Designing a minibinder for the von Hippel-Lindau protein

The target is the von Hippel-Lindau disease tumor suppressor from Heteroconchia.

Target sequence: MVLSHRMGTALMERSNNGRQPLRSRPSAQNTRSFVRFCNKTNRQVDIVWLNYQGENVRYSTLGPLQFVNVNTFAGHPWIFCDSQTGERLVVELKEIYEPVAYDPQEGWPPQRRVVNITIPVFSLQSCCLQLVRRLVPKNRVQHLEITDIMKEELYKMYGSVTLSQRNR

Starting binder: SNLLNLSEKQIVKAFKSPNAAQVVEKLFEQFKSASPETRKKFLKKFGKAVKELEKQGDKELAMVAHLAYAAMKLIQ

Nothing here is measured experimentally: all structures and binding effects are computed predictions.

1. Problem: Is P18K/M63I/A70I/K73S predicted to bind more strongly than the starting design, our first baseline? Solution: No, it appears comparable. The binder repositions, its residue 18 leaves target K40 and T41, and S73 cannot keep the salt bridge to target E145. Binder I63 adds target T147, perhaps compensating. Only improvements are carried forward, so the baseline stands.

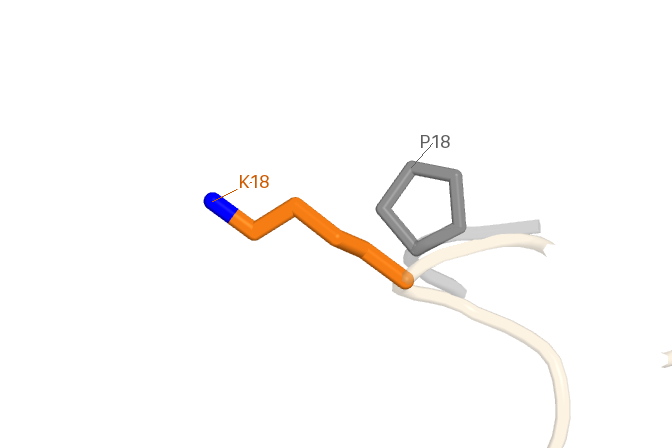
P18K, with the old side chain gray and the new orange; target residues, blue in close-ups, are too distant to appear. Dashes in these pictures mark polar contacts in a single prediction; the text follows the consensus of the predictions, so the two can differ.

2. Problem: Rate A20V/K32V/A70R/A71W as positive, negative or null for predicted affinity. Solution: Strongly negative, most likely. No reliable complex emerges. In the baseline, binder A20 and A71 sit against target L124 and V132, where larger side chains may not fit.

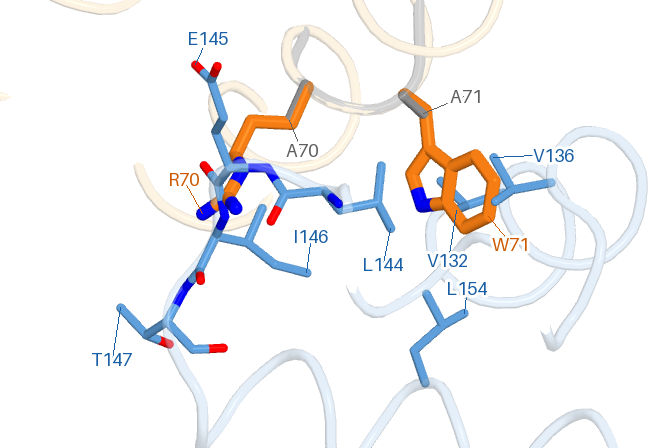
A71W and A70R overlaid on the earlier pose, near target V132, V136, L144 and E145.

3. Problem: Describe the predicted binding consequence of A20W/Q22N/L74R. Solution: Decline, and a steep one. The binder cannot be placed with confidence. Tryptophan may crowd target L124, while arginine brings positive charge to a site where leucine touched target V136, L144 and the already positive R140.

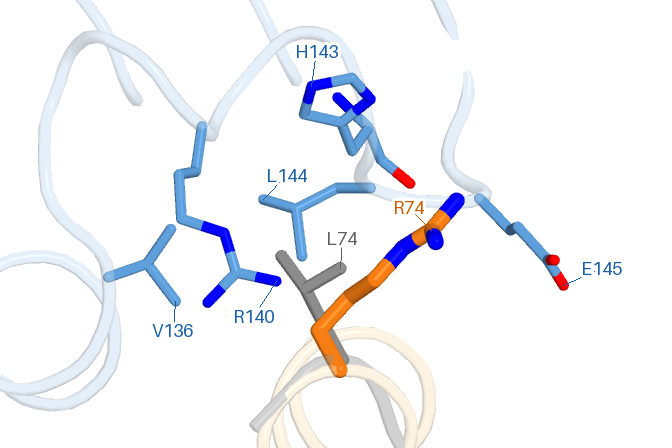
L74R overlaid on the earlier pose, near target V136, R140, H143 and L144.

4. Problem: Assume A21L/L61T/V64A/L67P is introduced. Is binding predicted to drop? Solution: No, it is predicted to stay about level. In binder helix 4, A64 loses target C128, and P67 keeps only target L129 and M150. Binder L21 adds target L124, and binder E25 pairs with target R134. These gains may compensate, though tolerance of a helical proline is surprising.

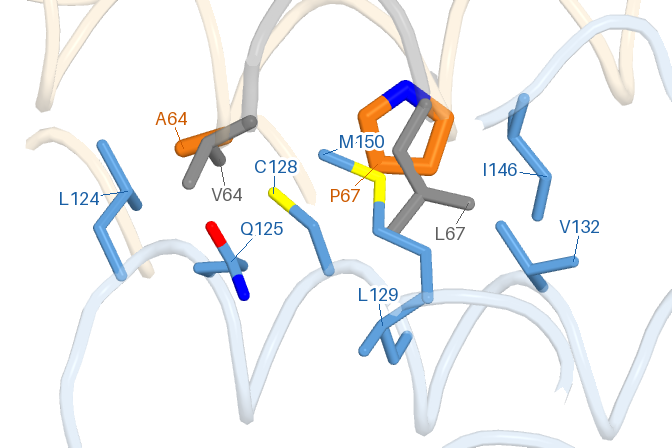
L67P and V64A beside target L124, C128, L129 and M150.

5. Problem: Is A21P/F28L/L61I/A71V a weaker or stronger partner in the predictions? Solution: Weaker, it appears. Binder L28 no longer reaches target V132, and binder K32 and I75 both leave target L135. Although binder V71 adds target V136, thinner coverage of this hydrophobic helix may matter more.

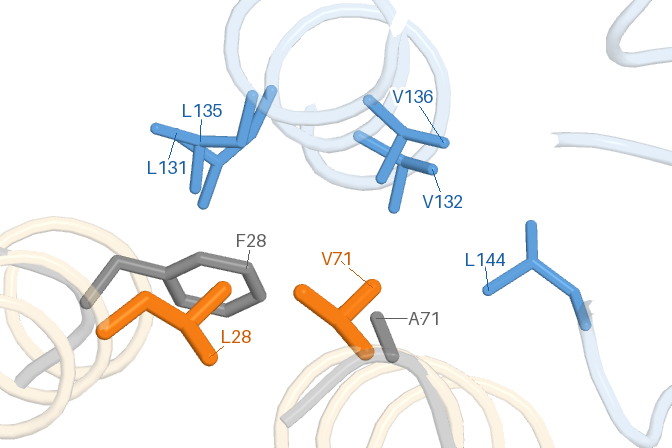
F28L and A71V near target L131, V132, L135 and V136.

6. Problem: Classify M63Q/A70S/L74V as affinity-enhancing, affinity-reducing or neutral. Solution: Neutral, by prediction. Binder Q63 only grazes target M150, but S70 hydrogen-bonds to the backbone of target E145. Binder V74 gives up target V136 while keeping R140, H143 and L144, so a smaller hydrophobic residue seems adequate there.

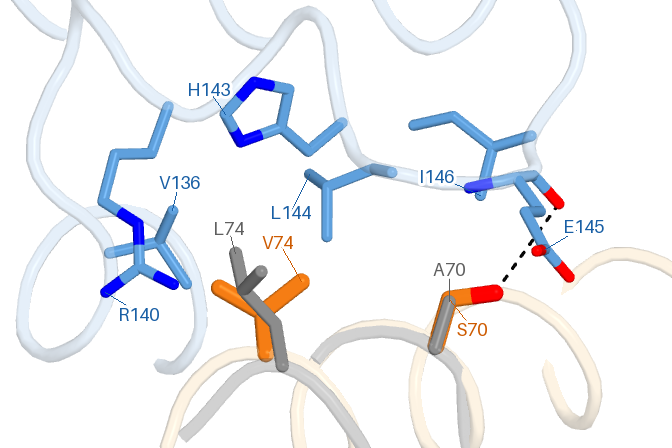
L74V and A70S beside target R140, H143, L144 and E145.

7. Problem: Is A21L/F28W/I75F predicted to bind more strongly? Solution: No, it appears to bind more weakly. Binder L21 gains target L124 and C128, but W28 retains only target L135, and F75 loses its hold on that residue. The binder settles differently, possibly to accommodate the larger rings.

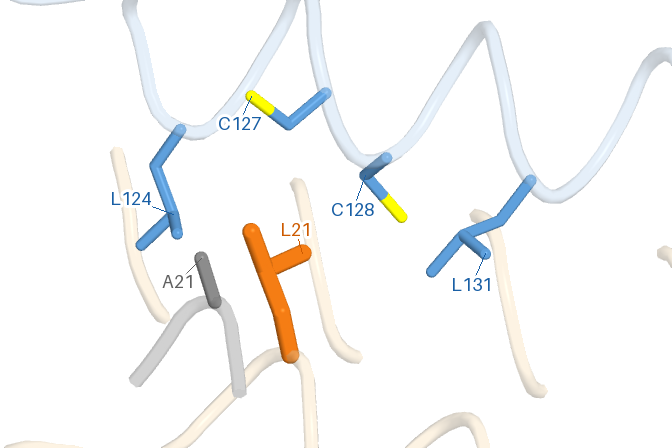
A21L near target L124, C127 and C128.

8. Problem: Rate P18D/F28M/I75S for predicted affinity. Solution: Negative, most likely. Binder D18 leaves target K40 and T41, and M28 loses target L135. Binder S75 still touches that leucine, but a small polar side chain probably covers it poorly.

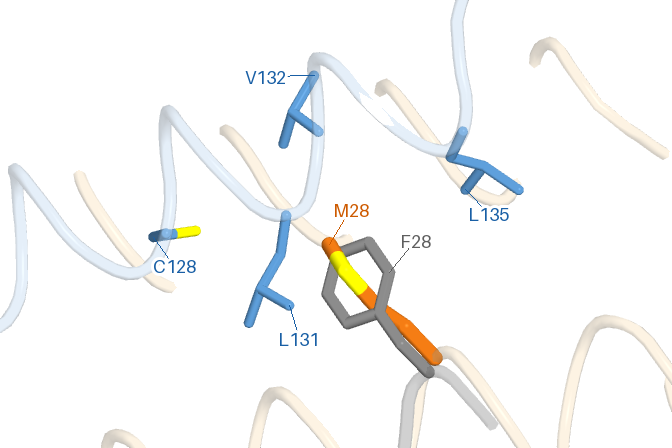
F28M beside target L131, V132 and L135.

9. Problem: Describe the predicted binding consequence of L4M/H66N/I75L. Solution: Improvement, and a large one. Binder L75 touches target V136 as well as L135, N66 preserves the hydrogen bond to the target E145 backbone, and M4 makes no lasting contact. Binder V24 and A70 gain target C128 and E145, respectively, while F28 loses target V132 and L74 loses target H143. Leucine's shape may suit this hydrophobic patch, but no change is tested alone. All three enter the new baseline.

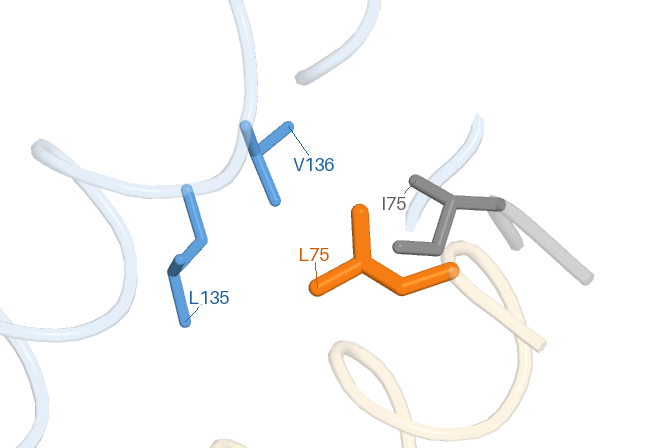
I75L beside target L135 and V136.

10. Problem: Assume F15Y/V64N/A68W is introduced. Is binding predicted to drop? Solution: Yes, it is predicted to drop sharply. Binder Y15 only brushes target L124, where phenylalanine rested, and polar N64 loses target C128. Binder W68 adds bulk with little contact, and L75 slips off target V136. Polar groups may suit the surface around target L124 poorly.

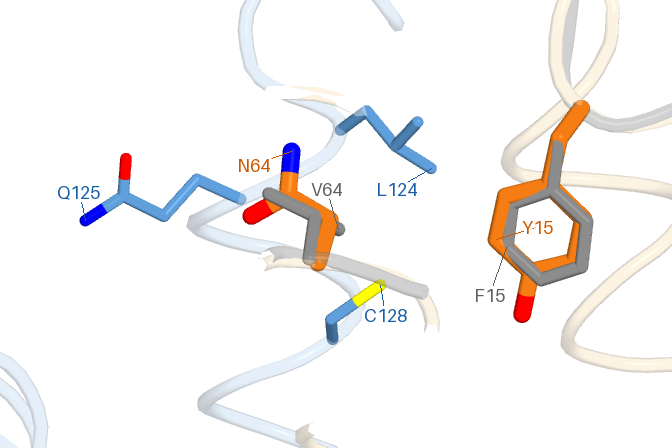
V64N and F15Y near target L124, Q125 and C128.

11. Problem: Is F15I/A20H/F28I a weaker or stronger predicted partner? Solution: Much weaker, it appears. Binder H20 gains a hydrogen bond to the target P120 backbone, but the binder moves, I15 loses target L124, and I28 loses target L135. The new bond apparently cannot offset the lost aromatic contacts.

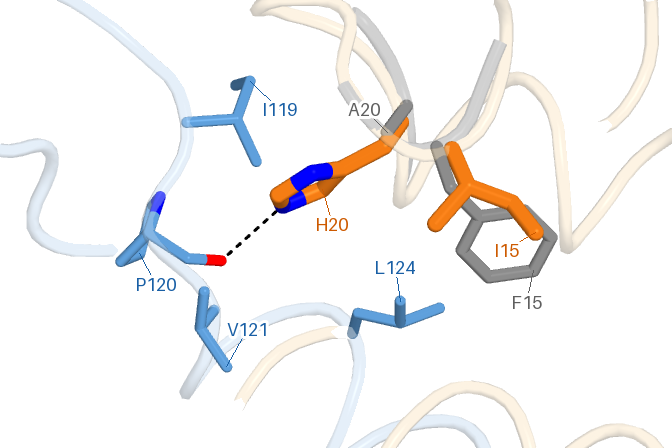
A20H and F15I near target P120, V121 and L124.

12. Problem: Classify P18A/A21H/L74Y by its predicted effect on affinity. Solution: Strongly affinity-reducing. Binder A18 loses target E95, and H21 loses target L93. Binder Y74 adds target P137, yet its neighbors A70 and L75 lose target E145 and V136, suggesting that the ring unsettles the end of helix 4.

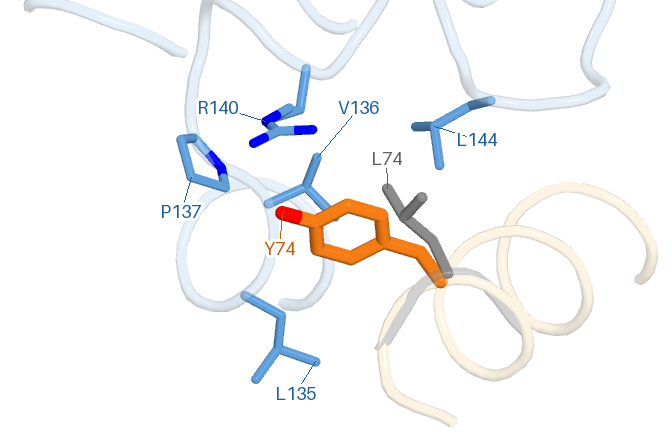
L74Y near target V136, P137, R140 and L144.

13. Problem: Is V24Y/L67W/K73Y predicted to bind more strongly? Solution: No, it appears to bind far more weakly. Binder W67 trades target C128 and I146 for Q125 and L154, Y24 moves from target C128 to L124, and Y73 loses the salt bridge. Binder A20, A21 and E25 lose their contacts as the binder moves, perhaps displaced by the added bulk.

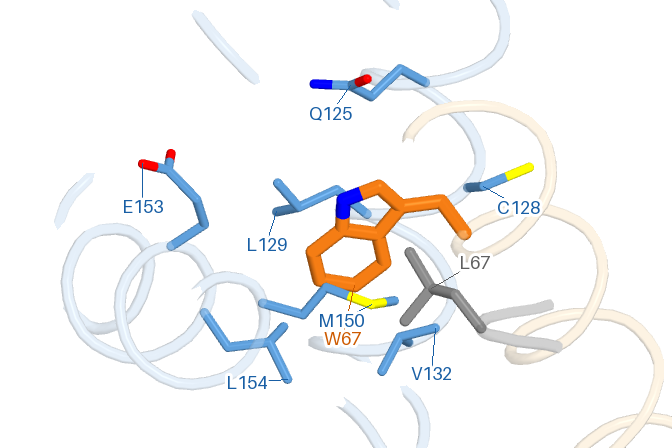
L67W among target Q125, L129, V132, M150 and L154.

14. Problem: Rate F15S/E60G/N66Q/K73I for predicted affinity. Solution: Strongly negative, most likely. Binder Q66 keeps the bond to the target E145 backbone, but S15 loses target L124, I73 loses the salt bridge, and A71 and L75 leave target V132 and V136. Lost hydrophobic contact is a plausible cause, and glycine may loosen helix 4.

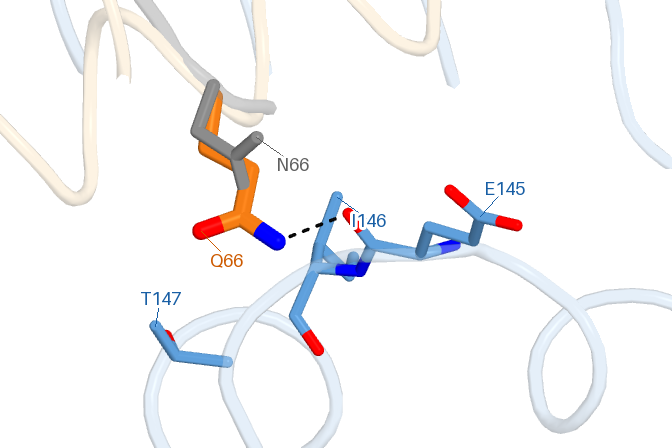
N66Q beside target E145, I146 and T147.

15. Problem: Describe the predicted binding consequence of V24I/K32L/M63Q/A68V. Solution: Improvement. Binder I24 spans target L124 and C128, V68 newly reaches target C128, and L32 offers target L135 a nonpolar partner in place of lysine. Binder Q63 only skims target M150, while E25 exchanges target L131 for a salt bridge with R134. Modest additions of hydrophobic bulk may fill gaps, though the credit cannot be divided. All four changes join the baseline.

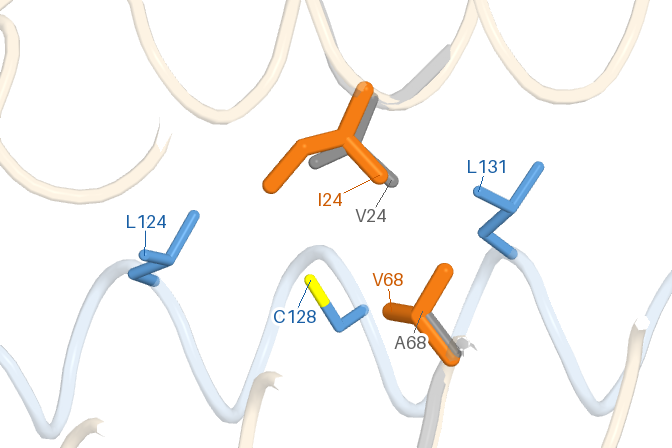
V24I and A68V near target L124, C128 and L131.

16. Problem: Assume K16Y/A20R/L32I/L74Q is introduced. Is binding predicted to drop? Solution: Yes, it is predicted to fall steeply. Binder Y16 loses a backbone hydrogen bond to target R43, I32 loses target L135, and E25 loses its salt bridge. Binder R20 and Q74 keep their contacts, but put polar groups beside target L124 and L144, a likely mismatch.

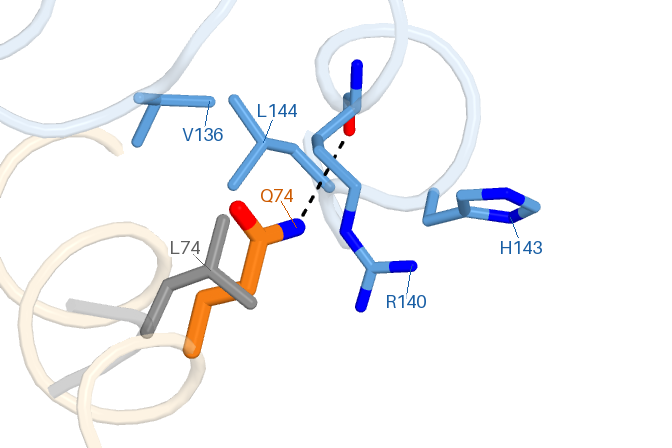
L74Q near target V136, R140, H143 and L144.

17. Problem: Is P18K/N19D/A21P/K73L a weaker or stronger predicted partner? Solution: Apparently neither. Binder K18 leaves target T85, D19 stays clear of the target, and P21 adds target L124 to C127. Binder L73 loses the salt bridge to target E145, which seems dispensable, as in round 1.

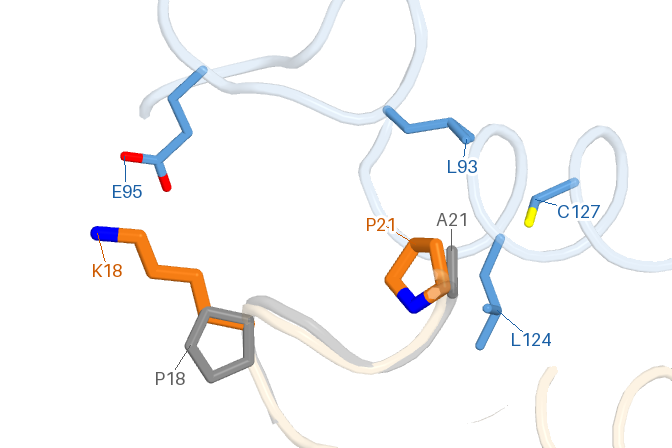
A21P and P18K near target L93, E95, L124 and C127.

18. Problem: Classify A21V/I24M/N66Y/L67D by its predicted effect on affinity. Solution: Strongly affinity-reducing. No trustworthy binding mode is found. Binder L67 had nestled among target C128, L129, V132, I146 and M150, where burying aspartate's charge would probably be costly. The other changes may also contribute.

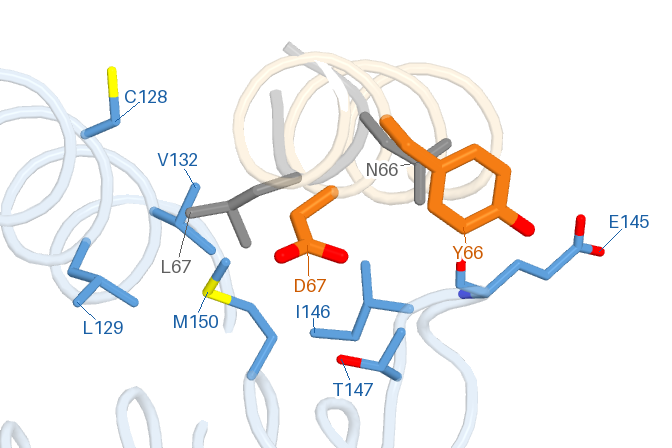
L67D and N66Y overlaid on the earlier pose, near target L129, E145, I146 and M150.

The best design comes from round 15 and carries L4M/V24I/K32L/M63Q/H66N/A68V/I75L. It is predicted to bind far better than the start, with a confidently modelled interface.

Final binder: SNLMNLSEKQIVKAFKSPNAAQVIEKLFEQFLSASPETRKKFLKKFGKAVKELEKQGDKELAQVANLVYAAMKLLQ

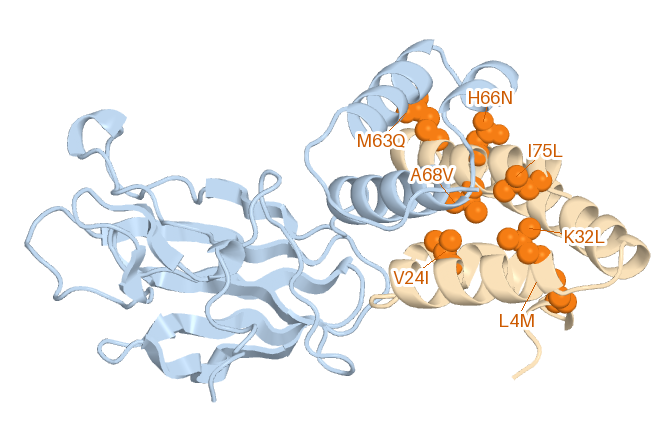
The final complex, with the target pale blue, the binder pale orange and side chains that differ from the start as orange spheres.

The predictions favor a binder whose helices 2 and 4 cover the target's hydrophobic stretch from L124 to V136. Medium aliphatic side chains suit binder positions 24, 32, 64, 67, 68, 74 and 75, with leucine at 67 contacting target L129, V132, I146 and M150, and leucine at 75 spanning target L135 and V136. Binder N66 supplies a hydrogen bond to the target E145 backbone. Binder positions 18, 63 and 73 look more forgiving.

The predictions also favor keeping binder F15 and F28 aromatic as phenylalanine, and A20 and A71 small, since every variant replacing one of them fares worse. They disfavor large rings at binder positions 67, 68, 74 and 75, and polar or charged groups at 64, 67, 74 and 75. Because every round combines changes, these preferences remain inferences.